# Changing a minibinder against a CENP-V/GFA domain-containing protein

The target was a CENP-V/GFA domain-containing protein from Auriculariales.

Target sequence: MPPAFTTEPPVFLGLGAFKHHTYTGGCHCGRVKFDCVAPPPDELVVRECTCSWCMKRGALLIYLKSECLTWTKGGWEDLTTYKWNFGQAHHAFCPACGIQVGTTFQDVVIINARCIDNFPVDIHDLKQTYFDGKNLIPLAKGDAASESK

Starting minibinder sequence: QSVEELREELLEMAREIQKNGPPEYQSTAMFALIDVSDMVQLGYSEEAIAETARRHLEVLRELRAKIAQ

Structure prediction before any mutation:
Amino acid sequence: MPPAFTTEPPVFLGLGAFKHHTYTGGCHCGRVKFDCVAPPPDELVVRECTCSWCMKRGALLIYLKSECLTWTKGGWEDLTTYKWNFGQAHHAFCPACGIQVGTTFQDVVIINARCIDNFPVDIHDLKQTYFDGKNLIPLAKGDAASESK
Amino acid sequence: QSVEELREELLEMAREIQKNGPPEYQSTAMFALIDVSDMVQLGYSEEAIAETARRHLEVLRELRAKIAQ
């Protein structure tokens, strides 16, 4: 049973901080498949971000430590990486079917929840928050993509 | 301090780190903003939000001090 108080609340990340549920997913064409461990559906929070890139892709985001993700077919090496801004976030998409599967940044993985198969609940019934990435993400000067509307 | 005041302090600190700090400090500031924003939206008590914001501010103040060195 987790502690009644913690500094790792809904932006949750590591295996020791939540009750486990295993989700499976992948891109559309089957090039990659993963398992990820995250909170069960009644505790899972998905996030939308308003930054210029997220507004174009429309993903629902789950932030996890990279230890929570296991590839069951293929892996990061089978995906194409897009980088913008400071280049620290590596946004991975399937070059065959175009699906953006996840993003890596240091020891964090950000999963596109829309890539999860067989959700046990309607994805629209999940708890959802919004992050004002448009105004709150620091932008690198001189990067043309950082100045995109 | 009120939650509103703490959130404003957090934002100002995050922007200062954005301007002057390395990317890893910037990500720490970003996660602090996300954490508090989520707690507000999910209806956490003002006490829980304020305590979390204060803990994040302590961390960010240490990072700012390292930037100044």

All structures and binding outcomes here came from computational prediction, not from measurement.

## Trial 1: I34→V

The change I34→V was predicted to be neutral, so the starting design remained the parent. In the binder's second helix, I34 lay against target R47, Y63 and F131. Valine, one carbon smaller, kept R47 and F131 and exchanged Y63 for target V11. A similarly branched, nonpolar side chain apparently filled the site about as well.

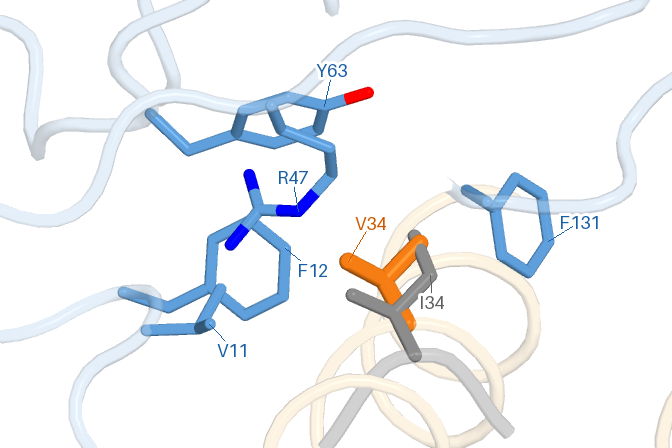
I34→V beside target V11, F12, R47, Y63 and F131, with the old side chain gray, the new one orange and target residues blue. Only one of the repeated predictions is pictured each time, with dashes for its possible hydrogen bonds; only those that persist from model to model count as bonds in the text.

## Trial 2: Q18→Y/I34→D

The pair Q18→Y/I34→D underperformed badly in silico and was discarded. Q18, in the binder's first helix, had touched target P138, but the variant could not be placed reliably, leaving its contacts unknown. Burying aspartate against target Y63 and F131 could be costly even with R47 nearby, though the tyrosine may also have been responsible.

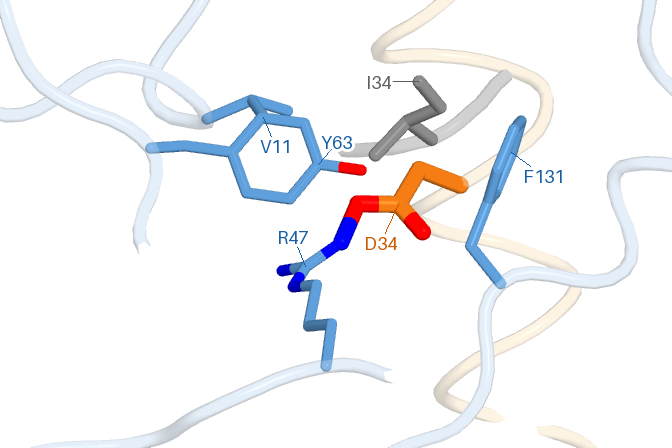
I34→D with target V11, R47, Y63 and F131.

## Trial 3: D38→N

With D38→N, the modelled interface deteriorated sharply, and the parent was kept. D38, in the second helix, had rested near target P10, formed a salt bridge with target R47 and hydrogen-bonded to target T129. The variant had no dependable binding geometry. Because asparagine is nearly the same size but uncharged, the result suggested that the negative charge mattered.

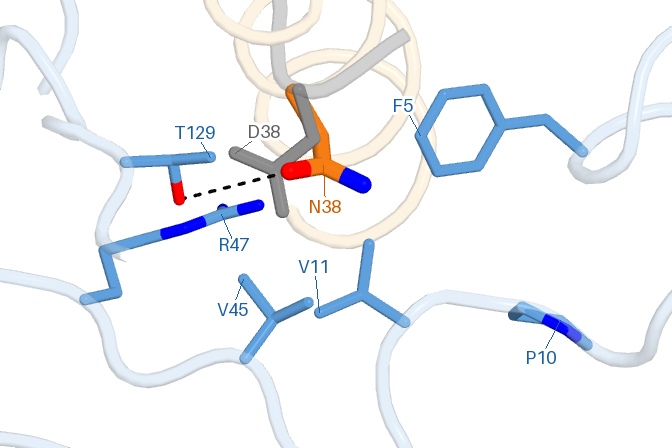
D38→N with target F5, P10, V11, V45, R47 and T129.

## Trial 4: D38→R

D38→R was computed to be unfavorable and was not retained. The position of the bound variant was again uncertain. Arginine, like asparagine, could not replace the salt bridge to target R47, a plausible shared cause. That did not explain why reversing the charge cost less than removing it.

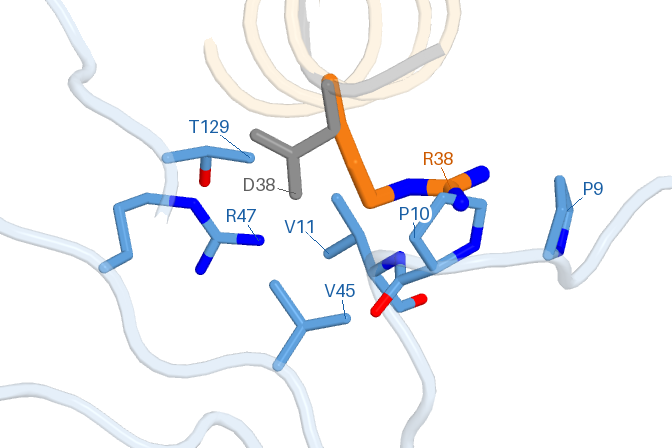
D38→R, overlaid on the parent's pose, with target P9, P10, V11, V45, R47 and T129.

## Trial 5: Q26→Y

Q26→Y performed on a par with the parent in silico and was not adopted. Early in the second helix, Q26 had contacted target F86. Tyrosine leaned on target P138 instead, while binder S27 gained a hydrogen bond to target Q106. Aromatic rings often sit well against proline, but here the gains may only have offset the lost contact.

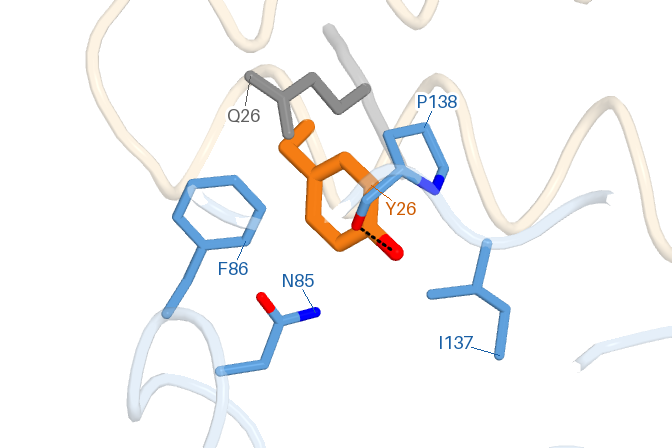
Q26→Y with target N85, F86, I137 and P138.

## Trial 6: F31→E/L42→I

F31→E/L42→I was predicted to be strongly deleterious, and the parent stood. Both positions lay in the second helix, F31 against target Y63 and V108, and L42 against target P10 and T129. No trustworthy arrangement emerged for the variant. Putting a carboxylate on a nonpolar patch seemed the harsher change, but the two effects were not separated.

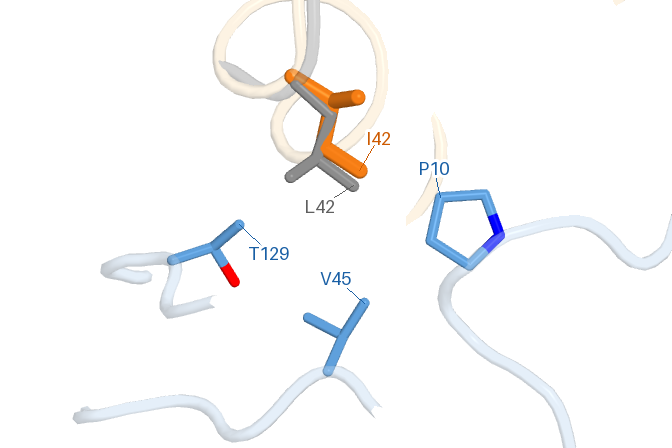
L42→I, overlaid on the parent's pose, with target P10, V45 and T129.

## Trial 7: K19→L

K19→L was predicted to boost binding, and this variant became the parent. K19, in the first helix, had made no consistent contact with the target, whereas leucine reached F86 in a target loop. Replacing a flexible, charged side chain with a nonpolar one probably extended the hydrophobic edge of the interface.

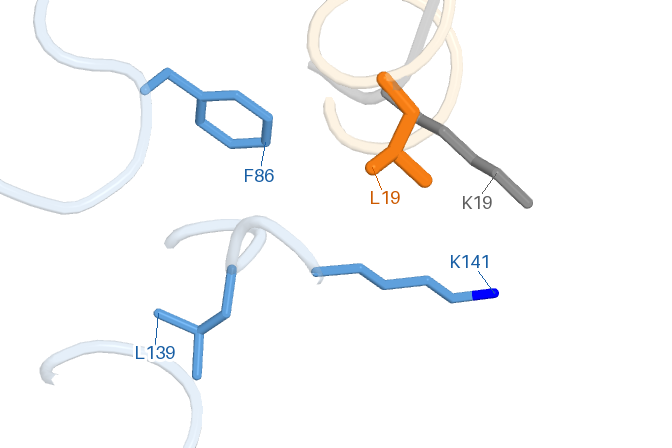
K19→L, with the old binder overlaid on the new pose, beside target F86, L139 and K141.

## Trial 8: D35→K

The modelled interface was essentially unchanged by D35→K, which was set aside. D35, in the second helix, had only grazed target P9. Lysine lay along target P9 and V11, and binder M39 also reached P9. These added contacts brought no predicted advantage, and the tolerance of a reversed charge suggested a peripheral position.

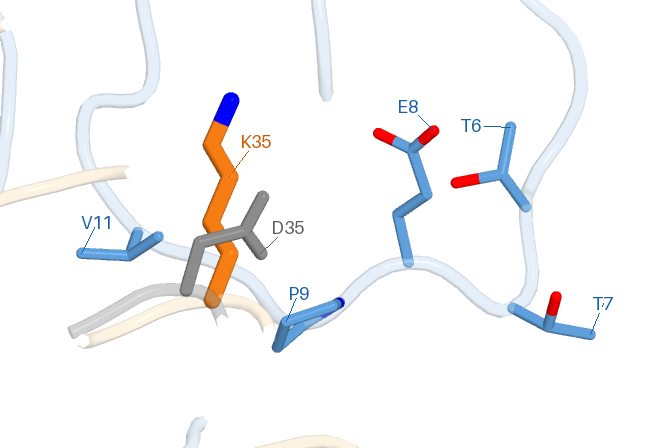
D35→K with target T6, T7, E8, P9 and V11.

## Trial 9: Q18→M

Q18→M outperformed the parent by a wide margin in silico and was carried forward with L19. In the parent, Q18 had touched target F86 and P138. Methionine kept only P138, the binder shifted on the target, and binder M30 lost its contact with target F131.

The contacts alone therefore did not explain the gain. A flexible, nonpolar side chain may have suited the proline ring better than an amide did, or the new seating may have been better overall.

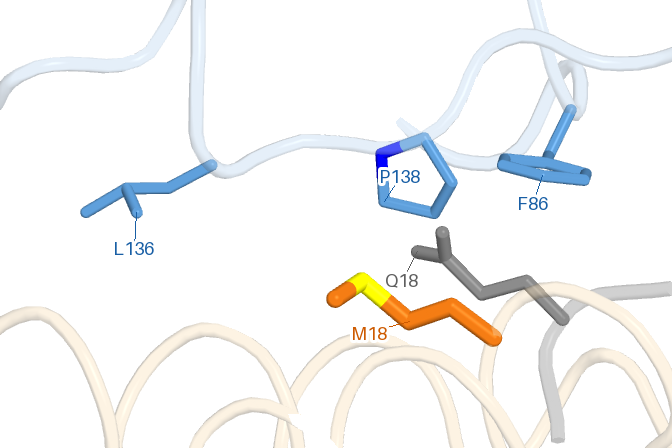
Q18→M with target F86, L136 and P138.

## Trial 10: D35→E

D35→E was computed to be neutral, leaving the parent in place. Aspartate now touched target P10, while the longer glutamate reached target F12 instead. Neither formed a salt bridge, and trading one contact for another on this target loop seemed to matter little.

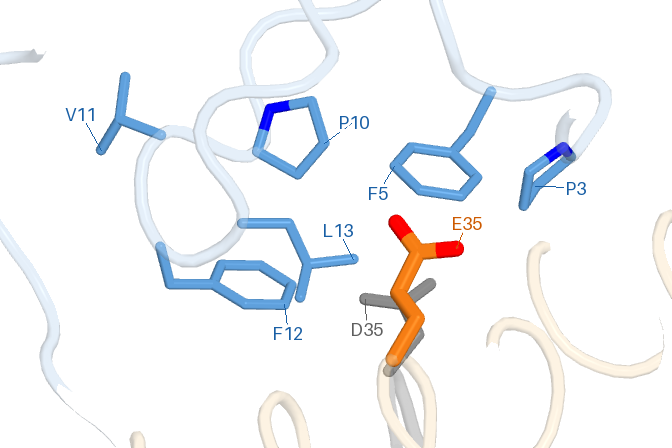
D35→E with target P3, F5, P10, V11, F12 and L13.

## Trial 11: S27→G

Predicted binding held steady with S27→G, and the change was not kept. S27, in the second helix, had touched target F105 and hydrogen-bonded to target Q106. Glycine only brushed them, and binder Q26 also lost contact with F105. The hydrogen bond thus appeared dispensable, perhaps because water can satisfy the same polar groups when the proteins are apart.

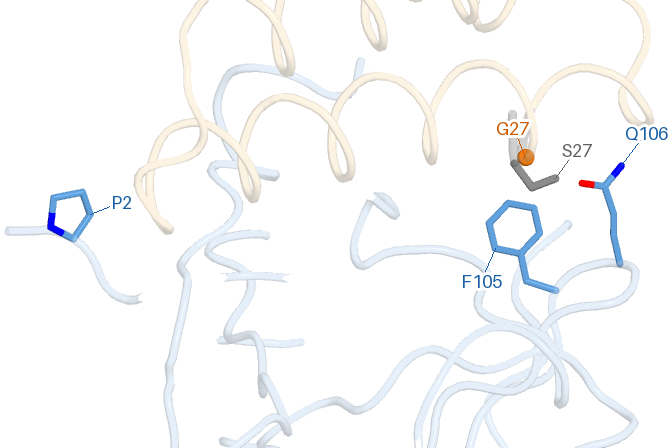
S27→G with target P2, F105 and Q106.

## Trial 12: D35→N

D35→N neither outperformed nor underperformed in silico, so the parent stayed. The side chain's contact moved from target P10 to P9, and R55, in the binder's third helix, gained a hydrogen bond to the backbone of target T7. With acidic, basic and uncharged residues all tolerated, position 35 seemed largely indifferent to charge, unlike nearby D38.

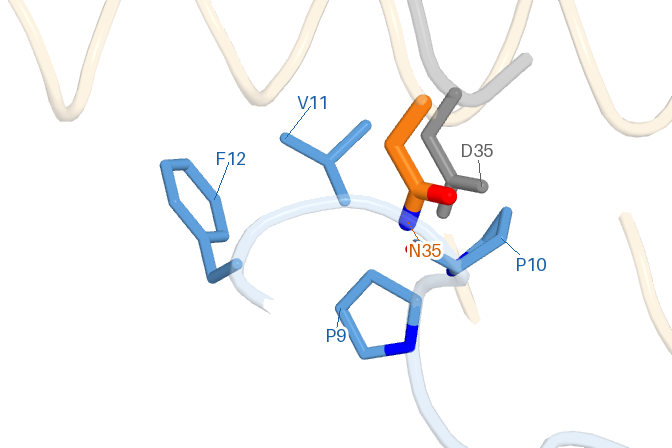
D35→N with target P9, P10, V11 and F12.

## Trial 13: I34→F

I34→F was predicted to diminish binding and was dropped. Phenylalanine retained isoleucine's contacts with target Y63 and F131 but exchanged target R47 for F12, while binder D38 gained close contact with R47. Since valine had been tolerated, the site probably suited a compact aliphatic group better than a broad, rigid ring.

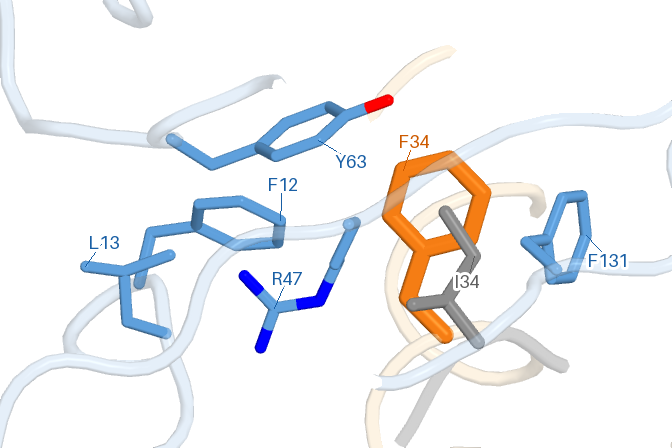
I34→F with target F12, L13, R47, Y63 and F131.

## Trial 14: L33→H/L42→M

The combination L33→H/L42→M was computed to be highly unfavorable and was rejected. In the second helix, L33 had rested against target F131 and L42 against target T129. The variant's placement was too uncertain to reveal new contacts. Polar histidine may have been a poor substitute beside F131, but L42 had also been changed in trial 6, so a need for leucine there was possible too.

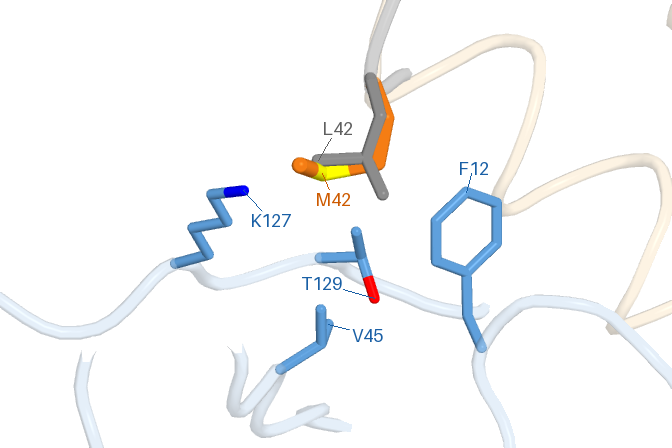
L42→M, overlaid on the parent's pose, with target F12, V45, K127 and T129.

## Trial 15: L11→E/D35→E

The modelled interface improved with L11→E/D35→E, and both changes entered the parent. In the first helix, E11 touched target L136 just as leucine had, presumably through its methylene groups. Position 35 gave up target P10 for glancing contacts with target F5 and V11, and the binder settled differently.

D35→E alone had been neutral in the same parent, which pointed to L11→E or to the combination. L11→E was never tried alone, however, and the contacts offered no clear explanation.

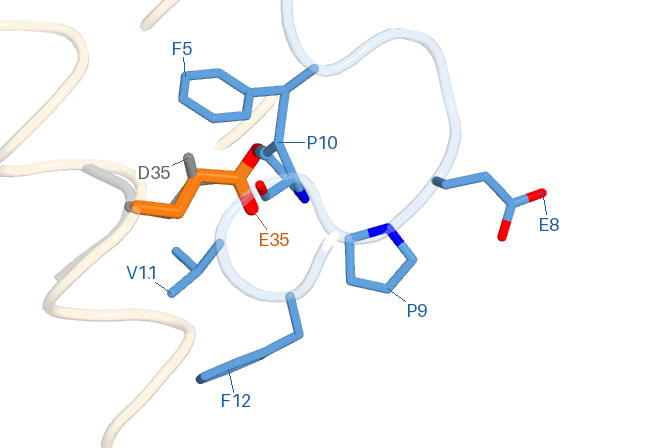
D35→E with target F5, E8, P9, P10, V11 and F12.

## Trial 16: L19→K/F31→H

L19→K/F31→H underperformed in silico, so the parent was retained. Position 19 now touched target P138 as either leucine or lysine. F31 had nestled among target F12, Y63, F105 and V108, whereas histidine touched only F12 and P9. Binder R15 and E35 gained contacts with target L136 and P9, respectively.

The smaller, more polar ring may have left a hydrophobic pocket poorly filled. Yet restoring lysine also undid the change from trial 7, so either could have contributed.

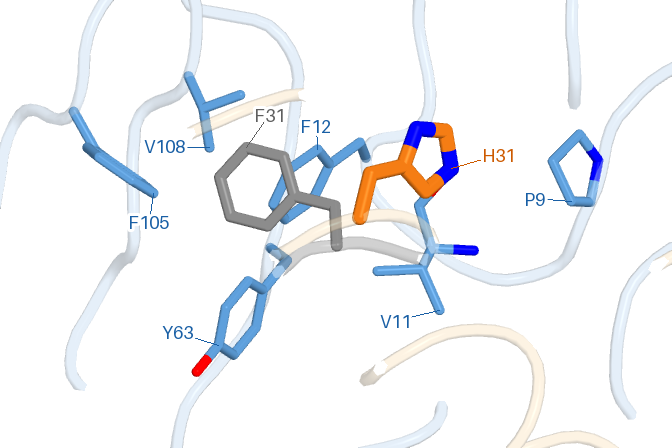
F31→H with target P9, V11, F12, Y63, F105 and V108.

## Trial 17: L19→V

L19→V made no appreciable difference to predicted binding, and leucine was kept. Valine preserved the contact with target P138, and binder M39 gained one with target P10. Taken with the lysine variants, this suggested that nonpolar character mattered more at position 19 than exact size.

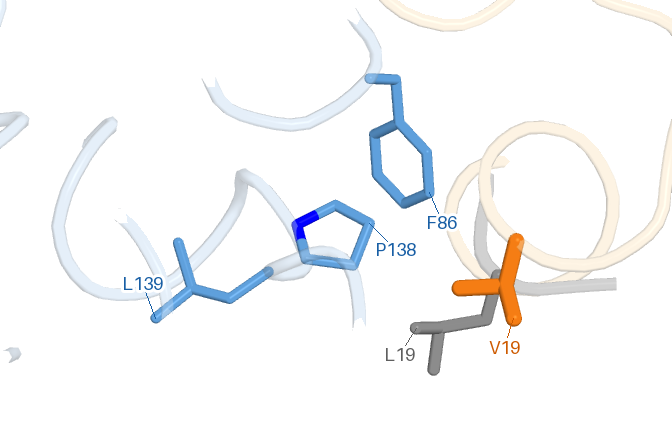
L19→V with target F86, P138 and L139.

## Trial 18: Q41→R

Q41→R was predicted to diminish binding severely and was not adopted. Late in the second helix, Q41 had lain against target strand residues T129 and Y130 and hydrogen-bonded to the Y130 backbone. Arginine instead formed a salt bridge with target E8, and the binder moved. Binder I34 lost target R47, and binder D38 lost both its contact and its hydrogen bond with T129. The new salt bridge apparently could not compensate for loosening the helix from this strand.

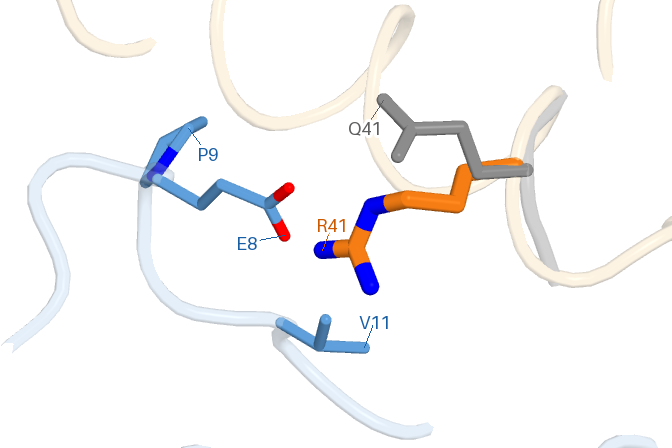
Q41→R, with the old binder overlaid on the new pose, beside target E8, P9 and V11.

## The resulting design

The best design was the parent established in trial 15, carrying L11→E/Q18→M/K19→L/D35→E. It far outperformed the starting design in silico, and its interface was modelled with confidence.

Final sequence: QSVEELREELEEMAREIMLNGPPEYQSTAMFALIEVSDMVQLGYSEEAIAETARRHLEVLRELRAKIAQ

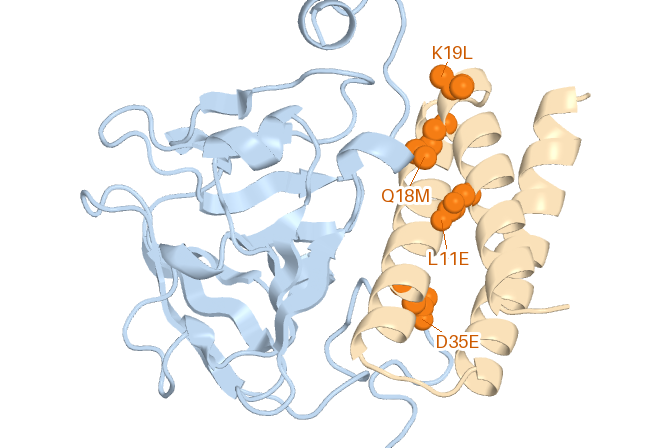
The final complex, with the target pale blue, the binder pale orange and side chains that differ from the start shown as orange spheres.

## What the predictions favored against this target

The binder's second helix carried most of the modelled interface. Toward one end, the predictions favored an acidic D38, paired with target R47 and T129, and a glutamine at 41, bonded to the backbone of target Y130. Removing or reversing the charge at 38, or placing arginine at 41, was unfavorable.

In the middle, binder position 34 favored isoleucine or valine over phenylalanine beside target R47 and F131. Binder F31 occupied the patch formed by target F12, Y63, F105 and V108, while binder L33 met F131 and L42 met V45 and T129. Variants that altered these residues, or put aspartate at 34, all fared worse, but always with a second change. Keeping them, and avoiding polar replacements, was the cautious reading.

In the first helix, the predictions favored nonpolar side chains facing target P138: methionine at 18, which gave the largest single gain, and leucine or valine at 19. Glutamate at binder position 11, beside target L136, was favorable in combination with E35. Binder positions 26, 27 and 35 tolerated the changes tried, and extra contacts alone were no guarantee of better predicted binding.